Client: The target is a GatB/YqeY domain-containing protein from Bacillota: MFDKIKSEMVKAMKEQDKFRLSVIRMIKASIDMMRIDKKIEITDEVVIDVLAKELKTREESKLEFSKAGRTDLVENLDKEIAIIKEYLPEPLSEEEVDKIITEALKETEASSIKDMGKVMRLVTPLVKGRCDMKEVSNKIKAKLS

The starting minibinder is: DEALRRLVRALRRSVRRYRRRFRDDPEFDPEDVVAIVVAEAWRRAGRRLGLSIQDLFELARAARRELR

Predicted structure:
Amino acid sequence: MFDKIKSEMVKAMKEQDKFRLSVIRMIKASIDMMRIDKKIEITDEVVIDVLAKELKTREESKLEFSKAGRTDLVENLDKEIAIIKEYLPEPLSEEEVDKIITEALKETEASSIKDMGKVMRLVTPLVKGRCDMKEVSNKIKAKLS
Amino acid sequence: DEALRRLVRALRRSVRRYRRRFRDDPEFDPEDVVAIVVAEAWRRAGRRLGLSIQDLFELARAARRELR
Repeated sequence: MFDKIKSEMVKAMKEQDKFRLSVIRMIKASIDMMRIDKKIEITDEVVIDVLAKELKTREESKLEFSKAGRTDLVENLDKEIAIIKEYLPEPLSEEEVDKIITEALKETEASSIKDMGKVMRLVTPLVKGRCDMKEVSNKIKAKLS
Repeated sequence: DEALRRLVRALRRSVRRYRRRFRDDPEFDPEDVVAIVVAEAWRRAGRRLGLSIQDLFELARAARRELR
């Protein structure tokens, strides 16, 4: 996964795609800092965690820029998000997500909304970076209501 | 604009720091140093100042060119 990011950086340089290159260089830098500052070995799990955080930050910034009327920055962030998503694992199908949620509900013996936290703790590591976490949360909440 | 001047000073300090830290590392070229500086600045303050990462790359590259 990290090797793919590095090779795509070289490809973007050869193609002179400056916008794409800036996004890939920033992603690589964020991953490199995990090794450099936190002395963490770079595994696919670490890469997924970094990319998921980069997506979350950009989704939050889109809301702020939209409120400020900065549609130019919102459009930039949408392009960045699309590029970052290229390095995440293939999204889970709705059926796969439903199966994961159902198994988590059974394992936790969840019966009400007060069990939401227990279910989310079990589901999140299985689906992180592979589906919309808001949709997952909403599906779980609906099943516990 | 005082926040922007503070950002530019922070970018210069960060470029100097990371350039020195990676001076002897063959895996890091000058653009990798810039990218680290940009990632740090974006996370801390740059996005709240209404700057894109492309804007930050331009500012950080300018800061690098001013260093000796």

Consultant: All structures and outcomes here are computed, so real binding may differ.

Client: What do G50F, I53V and Q54K do to the binder?

Consultant: The variant is predicted to bind much more weakly, with no reliable placement on the target. On helix 3, I53 originally rests against target S22, V23, M26 and E80, while Q54 hydrogen-bonds to target S22 and N76. Loop residue G50 contributes little. Which substitution matters is unclear.

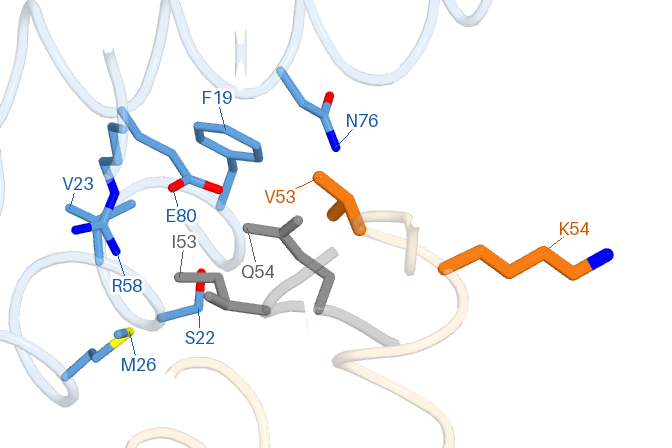
I53V and Q54K overlaid on the starting pose near target S22, M26 and N76, with old side chains gray, new ones orange and target residues blue. These views use one predicted model apiece and draw its polar contacts as dashes; the text goes by what most predictions agree on, which may be fewer bonds.

Client: And D32Y, I36L and Q54Y?

Consultant: This one is predicted to bind more weakly. On helix 2, Y32 swaps salt bridges with target R25 and K28 for hydrogen bonds to target K28 and D32, and L36 loses target M33. Y54 keeps target F19 but drops both hydrogen bonds. Neutral tyrosine may suit that basic pair less than aspartate does.

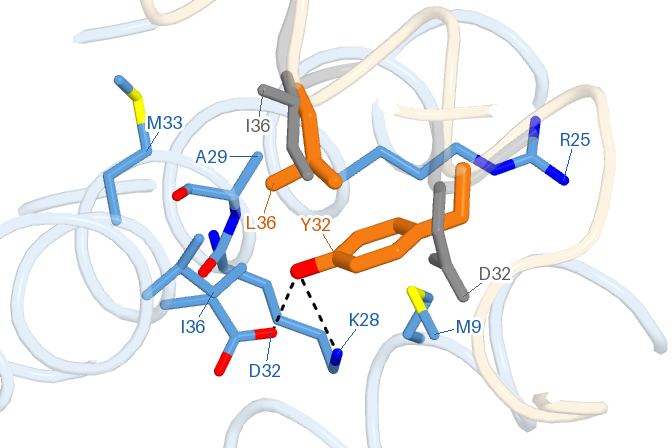
D32Y and I36L near target R25, K28 and M33.

Client: What about A39E, R47V and I53G?

Consultant: It is predicted to bind far more weakly, and its position is uncertain. Glycine removes I53's hydrophobic side chain, valine replaces the loop arginine touching target T57, and E39 puts a charge near target M26 and A29. Any could be costly.

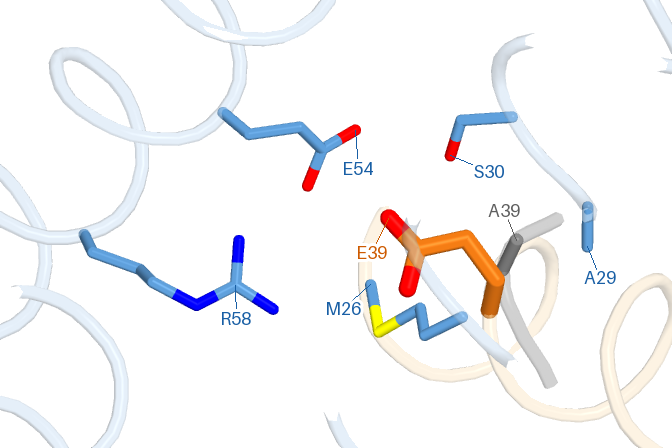
A39E overlaid on the earlier pose near target M26, A29 and S30.

Client: How about E27D, A35E and S52R?

Consultant: The variant is predicted to bind much more weakly, without a dependable pose. Loop residues E27 and S52 make only marginal contact beforehand. A35 lies against target R25, where glutamate may lack room despite its complementary charge.

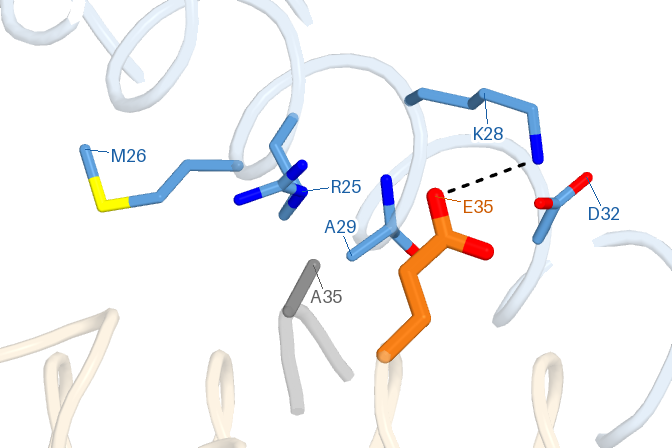
A35E near target R25, M26 and K28.

Client: Suppose we take E27L, A35V, R47F and F57L.

Consultant: That combination is predicted to bind far more weakly. V35 adds target M26 and F47 reaches target S61, E64 and F65, but L57 on helix 3 only grazes target S22. Binder W42, I53 and Q54 also lose contacts, perhaps outweighing the gains.

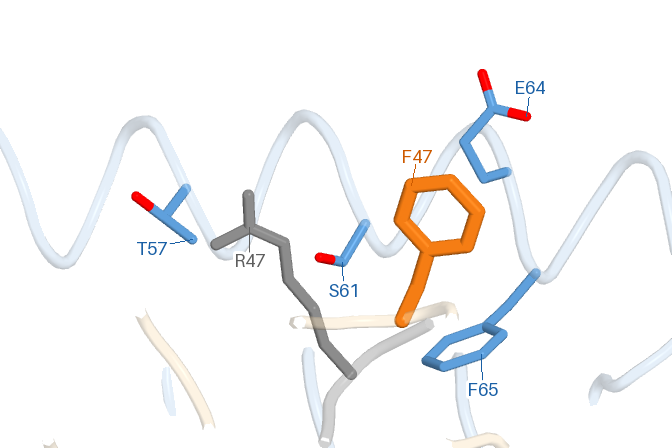
R47F near target S61, E64 and F65.

Client: What happens with R19E, F28V, I36M and A39V?

Consultant: This variant is predicted to bind more tightly and becomes the working design. V39 engages target M26 and M33, where alanine made little contact, and M36 adds target D32 to A29 and M33. Larger nonpolar side chains plausibly fill this methionine-rich surface better. V28 gives up phenylalanine's packing, but its loop neighbors D25 and E27 gain salt bridges to target R35 and K6. E19 makes no lasting contact. No single substitution can claim the gain.

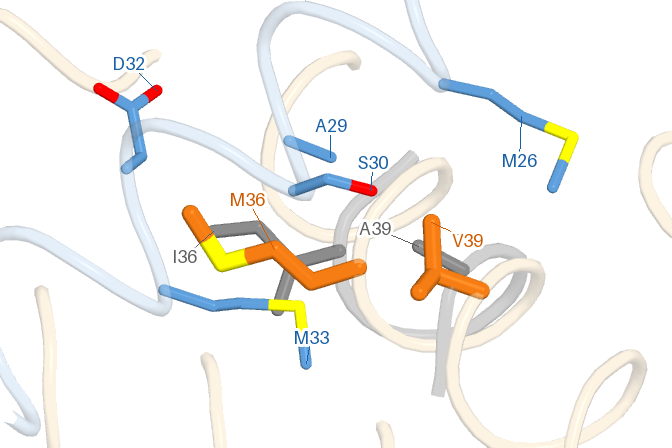
I36M and A39V near target M26, A29 and M33.

Client: From there, W42L, R47P and Q54K?

Consultant: The result is predicted to bind more tightly, so all three enter the working design. P47 trades a hydrogen bond to target S61 for packing across S61, E64 and F65, and proline may stiffen the loop. Yet L42 loses most of tryptophan's contacts and K54 leaves target F19 and S22, so contacts explain this only partly.

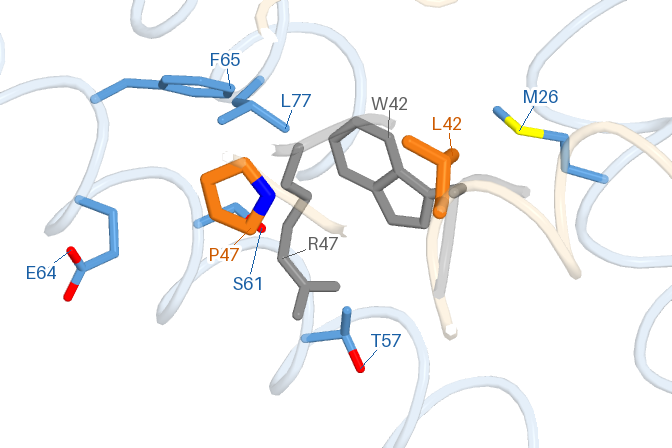
R47P and W42L near target M26, S61, E64 and F65.

Client: What of E31Y, D32W and S52I?

Consultant: It is predicted to bind much more weakly, with no trustworthy arrangement. Binder E31 and D32 normally meet target R25, and the latter also pairs with target K28. Bulky aromatics would erase that charge match.

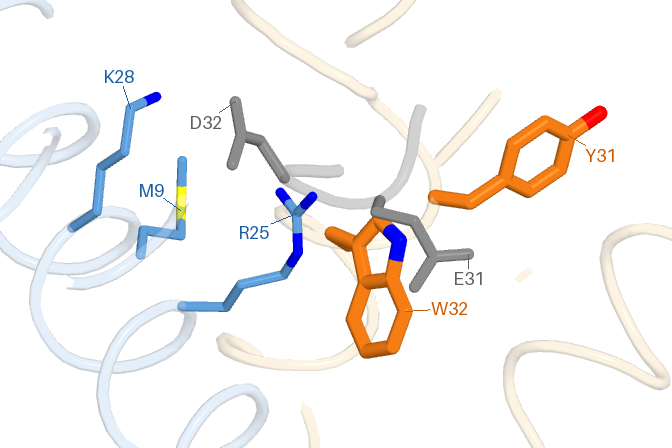
D32W and E31Y overlaid on the earlier pose near target R25 and K28.

Client: And D32N, V38A and L42R?

Consultant: This variant is predicted to bind more weakly. Asparagine is about aspartate's size but loses both salt bridges, suggesting that charge matters here. R42 pairs with target E80 but sits near positively charged target R58. A38, like valine, only brushes target M26.

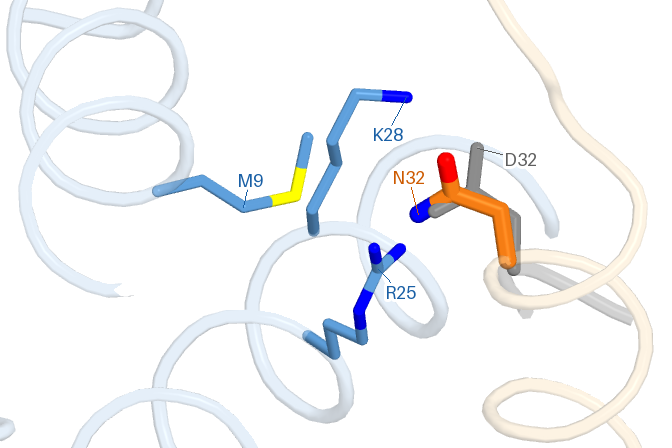
D32N near target M9, R25 and K28.

Client: How do D1S, Y18L and V28L fare?

Consultant: Together they are predicted to bind more weakly. On helix 1, L18 loses tyrosine's contact with target M33, perhaps for lack of reach. L28 remains peripheral, S1 has no stable partner, and binder E27's salt bridge to target K6 disappears.

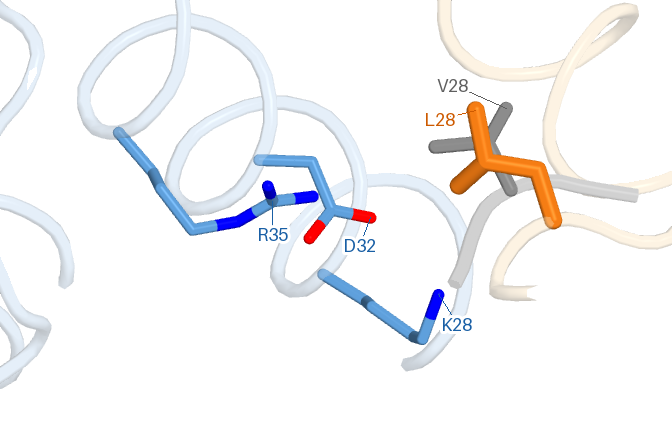
V28L near target K28, D32 and R35.

Client: What about D1S, G50F and A63R?

Consultant: This variant is predicted to bind more tightly and is now the working design. F50 settles against target F65, A68, R70 and L73, a largely nonpolar patch that glycine hardly reached. S1 and R63 make no consistent contact, so the ring is the likeliest contributor. G50F and Q54K both appeared in the first variant, which shows how much accompanying substitutions can matter.

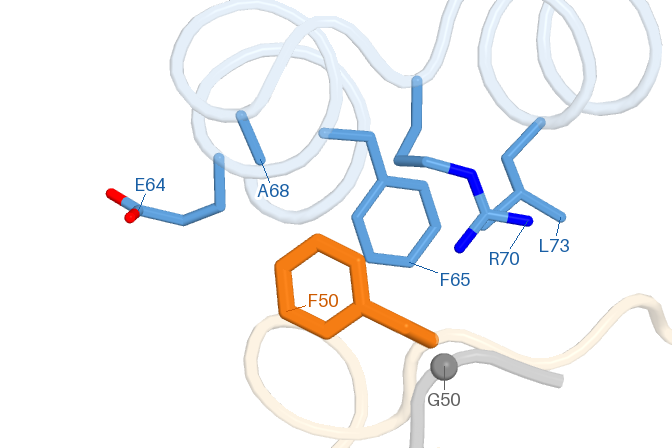
G50F near target F65, A68, R70 and L73.

Client: And E27D, F57M and A60G?

Consultant: It is predicted to bind far more weakly, and cannot be placed reliably. The shorter D27 may miss target K6, M57 removes the ring lying against target S22 and M26, and glycine may destabilize helix 3.

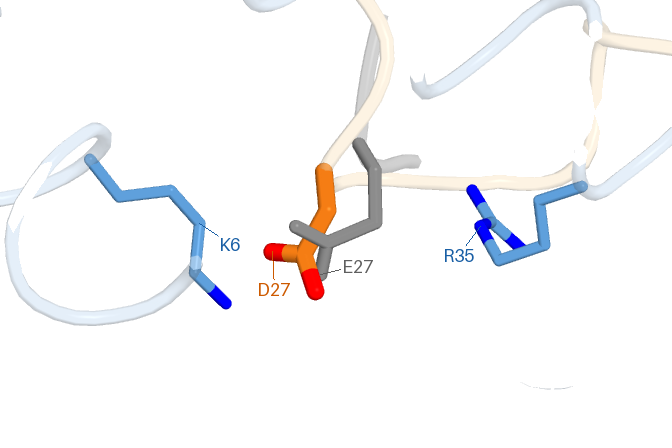
E27D near target K6 and R35.

Client: What comes of E27G, P47D and F57R?

Consultant: The variant is predicted to bind much more weakly. G27 keeps the backbone hydrogen bond to target K28 but loses the K6 salt bridge. D47 puts a negative charge beside target E64, probably a repulsion. R57 hydrogen-bonds to target S22 but abandons M26.

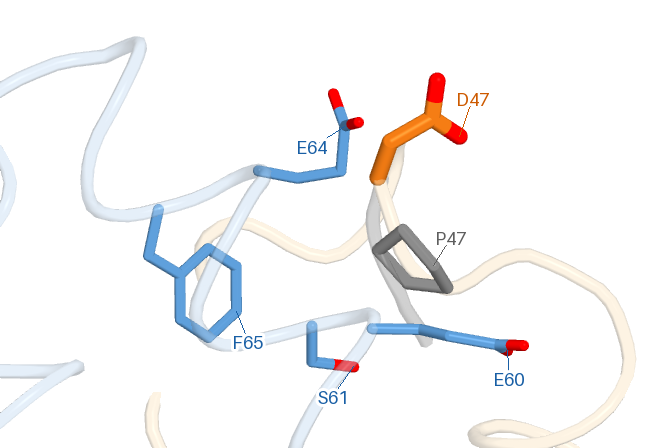
P47D near target E60, S61 and E64.

Client: How about S14A, F22V, E31L and L51A?

Consultant: This one is predicted to bind far more weakly, with an unresolved pose. Valine may not span the distance from helix 1 to target D32 and I36 as F22 does, and L31 removes an acid beside target R25. S14 and L51 had little or no target contact.

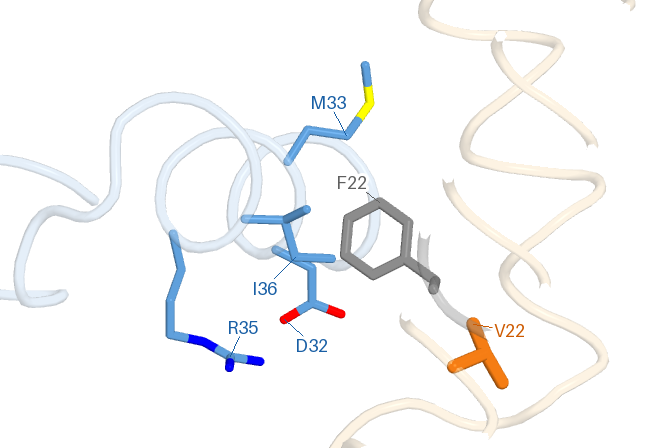
F22V near target D32 and I36.

Client: And F22Y, D25S and P47R?

Consultant: The combination is predicted to bind much more weakly, lacking a credible pose. Serine cannot keep D25's salt bridge to target R35, Y22 adds a hydroxyl near target I36, and R47 undoes the proline. Their separate effects are unknown.

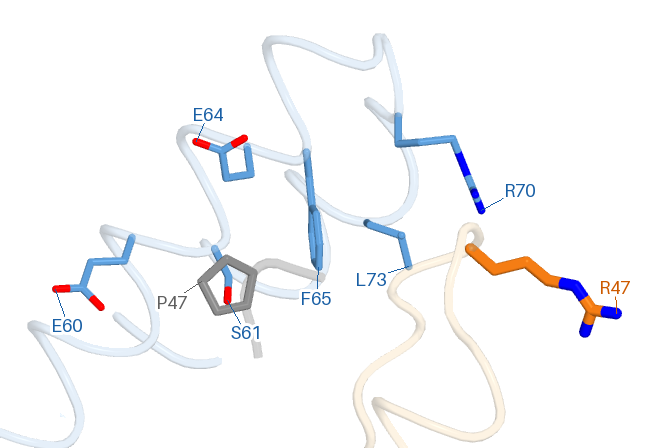
P47R overlaid on the earlier pose near target E60, S61 and E64.

Client: What do E27A, P47L and F50L do?

Consultant: The variant is predicted to bind more weakly. A27 loses the salt bridge to target K6, and L47 loses proline's contacts. L50 keeps target F65 and A68 but not R70 or L73, suggesting that the ring covers this patch better.

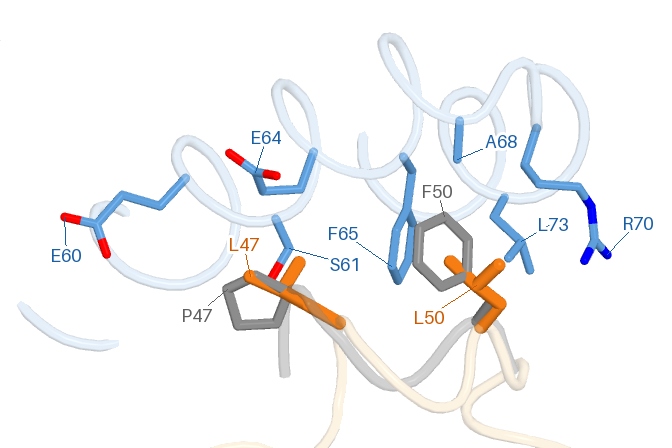
F50L and P47L near target S61, F65, R70 and L73.

Client: What about L51A, S52R and F57Y?

Consultant: It is predicted to bind far more weakly, with no convincing placement. Loop residues L51 and S52 only skim target L73, so a small residue or a bulky cation there might act through loop shape or crowding. Y57 adds a polar group where phenylalanine meets target S22 and M26.

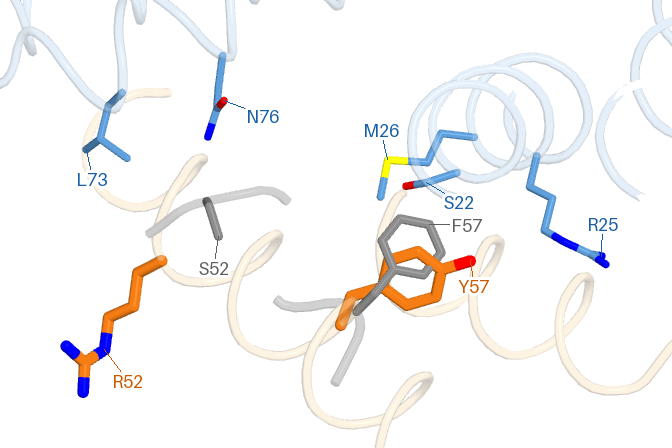
F57Y and S52R near target S22, M26, L73 and N76.

Client: Which design comes out best, and what does this target want?

Consultant: The working design, carrying D1S, R19E, F28V, I36M, A39V, W42L, R47P, G50F, Q54K and A63R, is predicted to bind much more tightly than the start, with a confidently modelled interface: SEALRRLVRALRRSVRRYERRFRDDPEVDPEDVVAMVVVEALRRAGPRLFLSIKDLFELARARRRELR

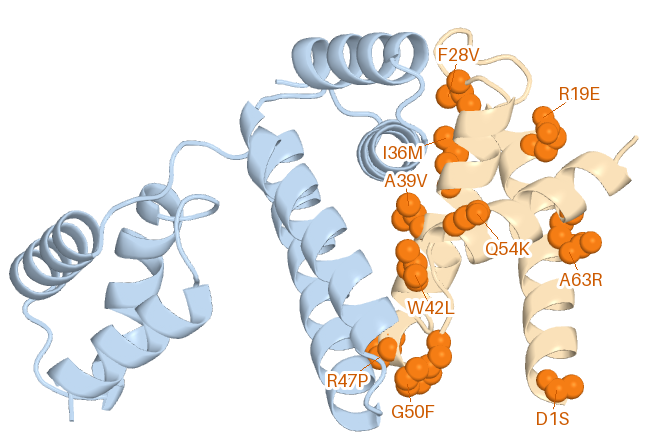
The final complex, with the target pale blue, the binder pale orange and substituted side chains as orange spheres.

Consultant: The predictions favor a nonpolar center, with binder M36, V39, I53 and F57 covering the surface around target M26 and M33. Aromatic Y18 and F22 meet target M33 and I36, F50 covers the patch at target F65 and L73, and compact P47 sits by target S61 and E64.

They also favor matched charges. Binder D25 pairs with target R35, E27 with target K6, and D29 and D32 with target R25, the latter also with K28. Binder R21 and R43 pair with target D37 and E54.

They argue against neutralizing those acids, shrinking I53 or the aromatics, replacing F57, or putting an acid beside target E64. Since substitutions always come in groups here, each individual preference remains an inference.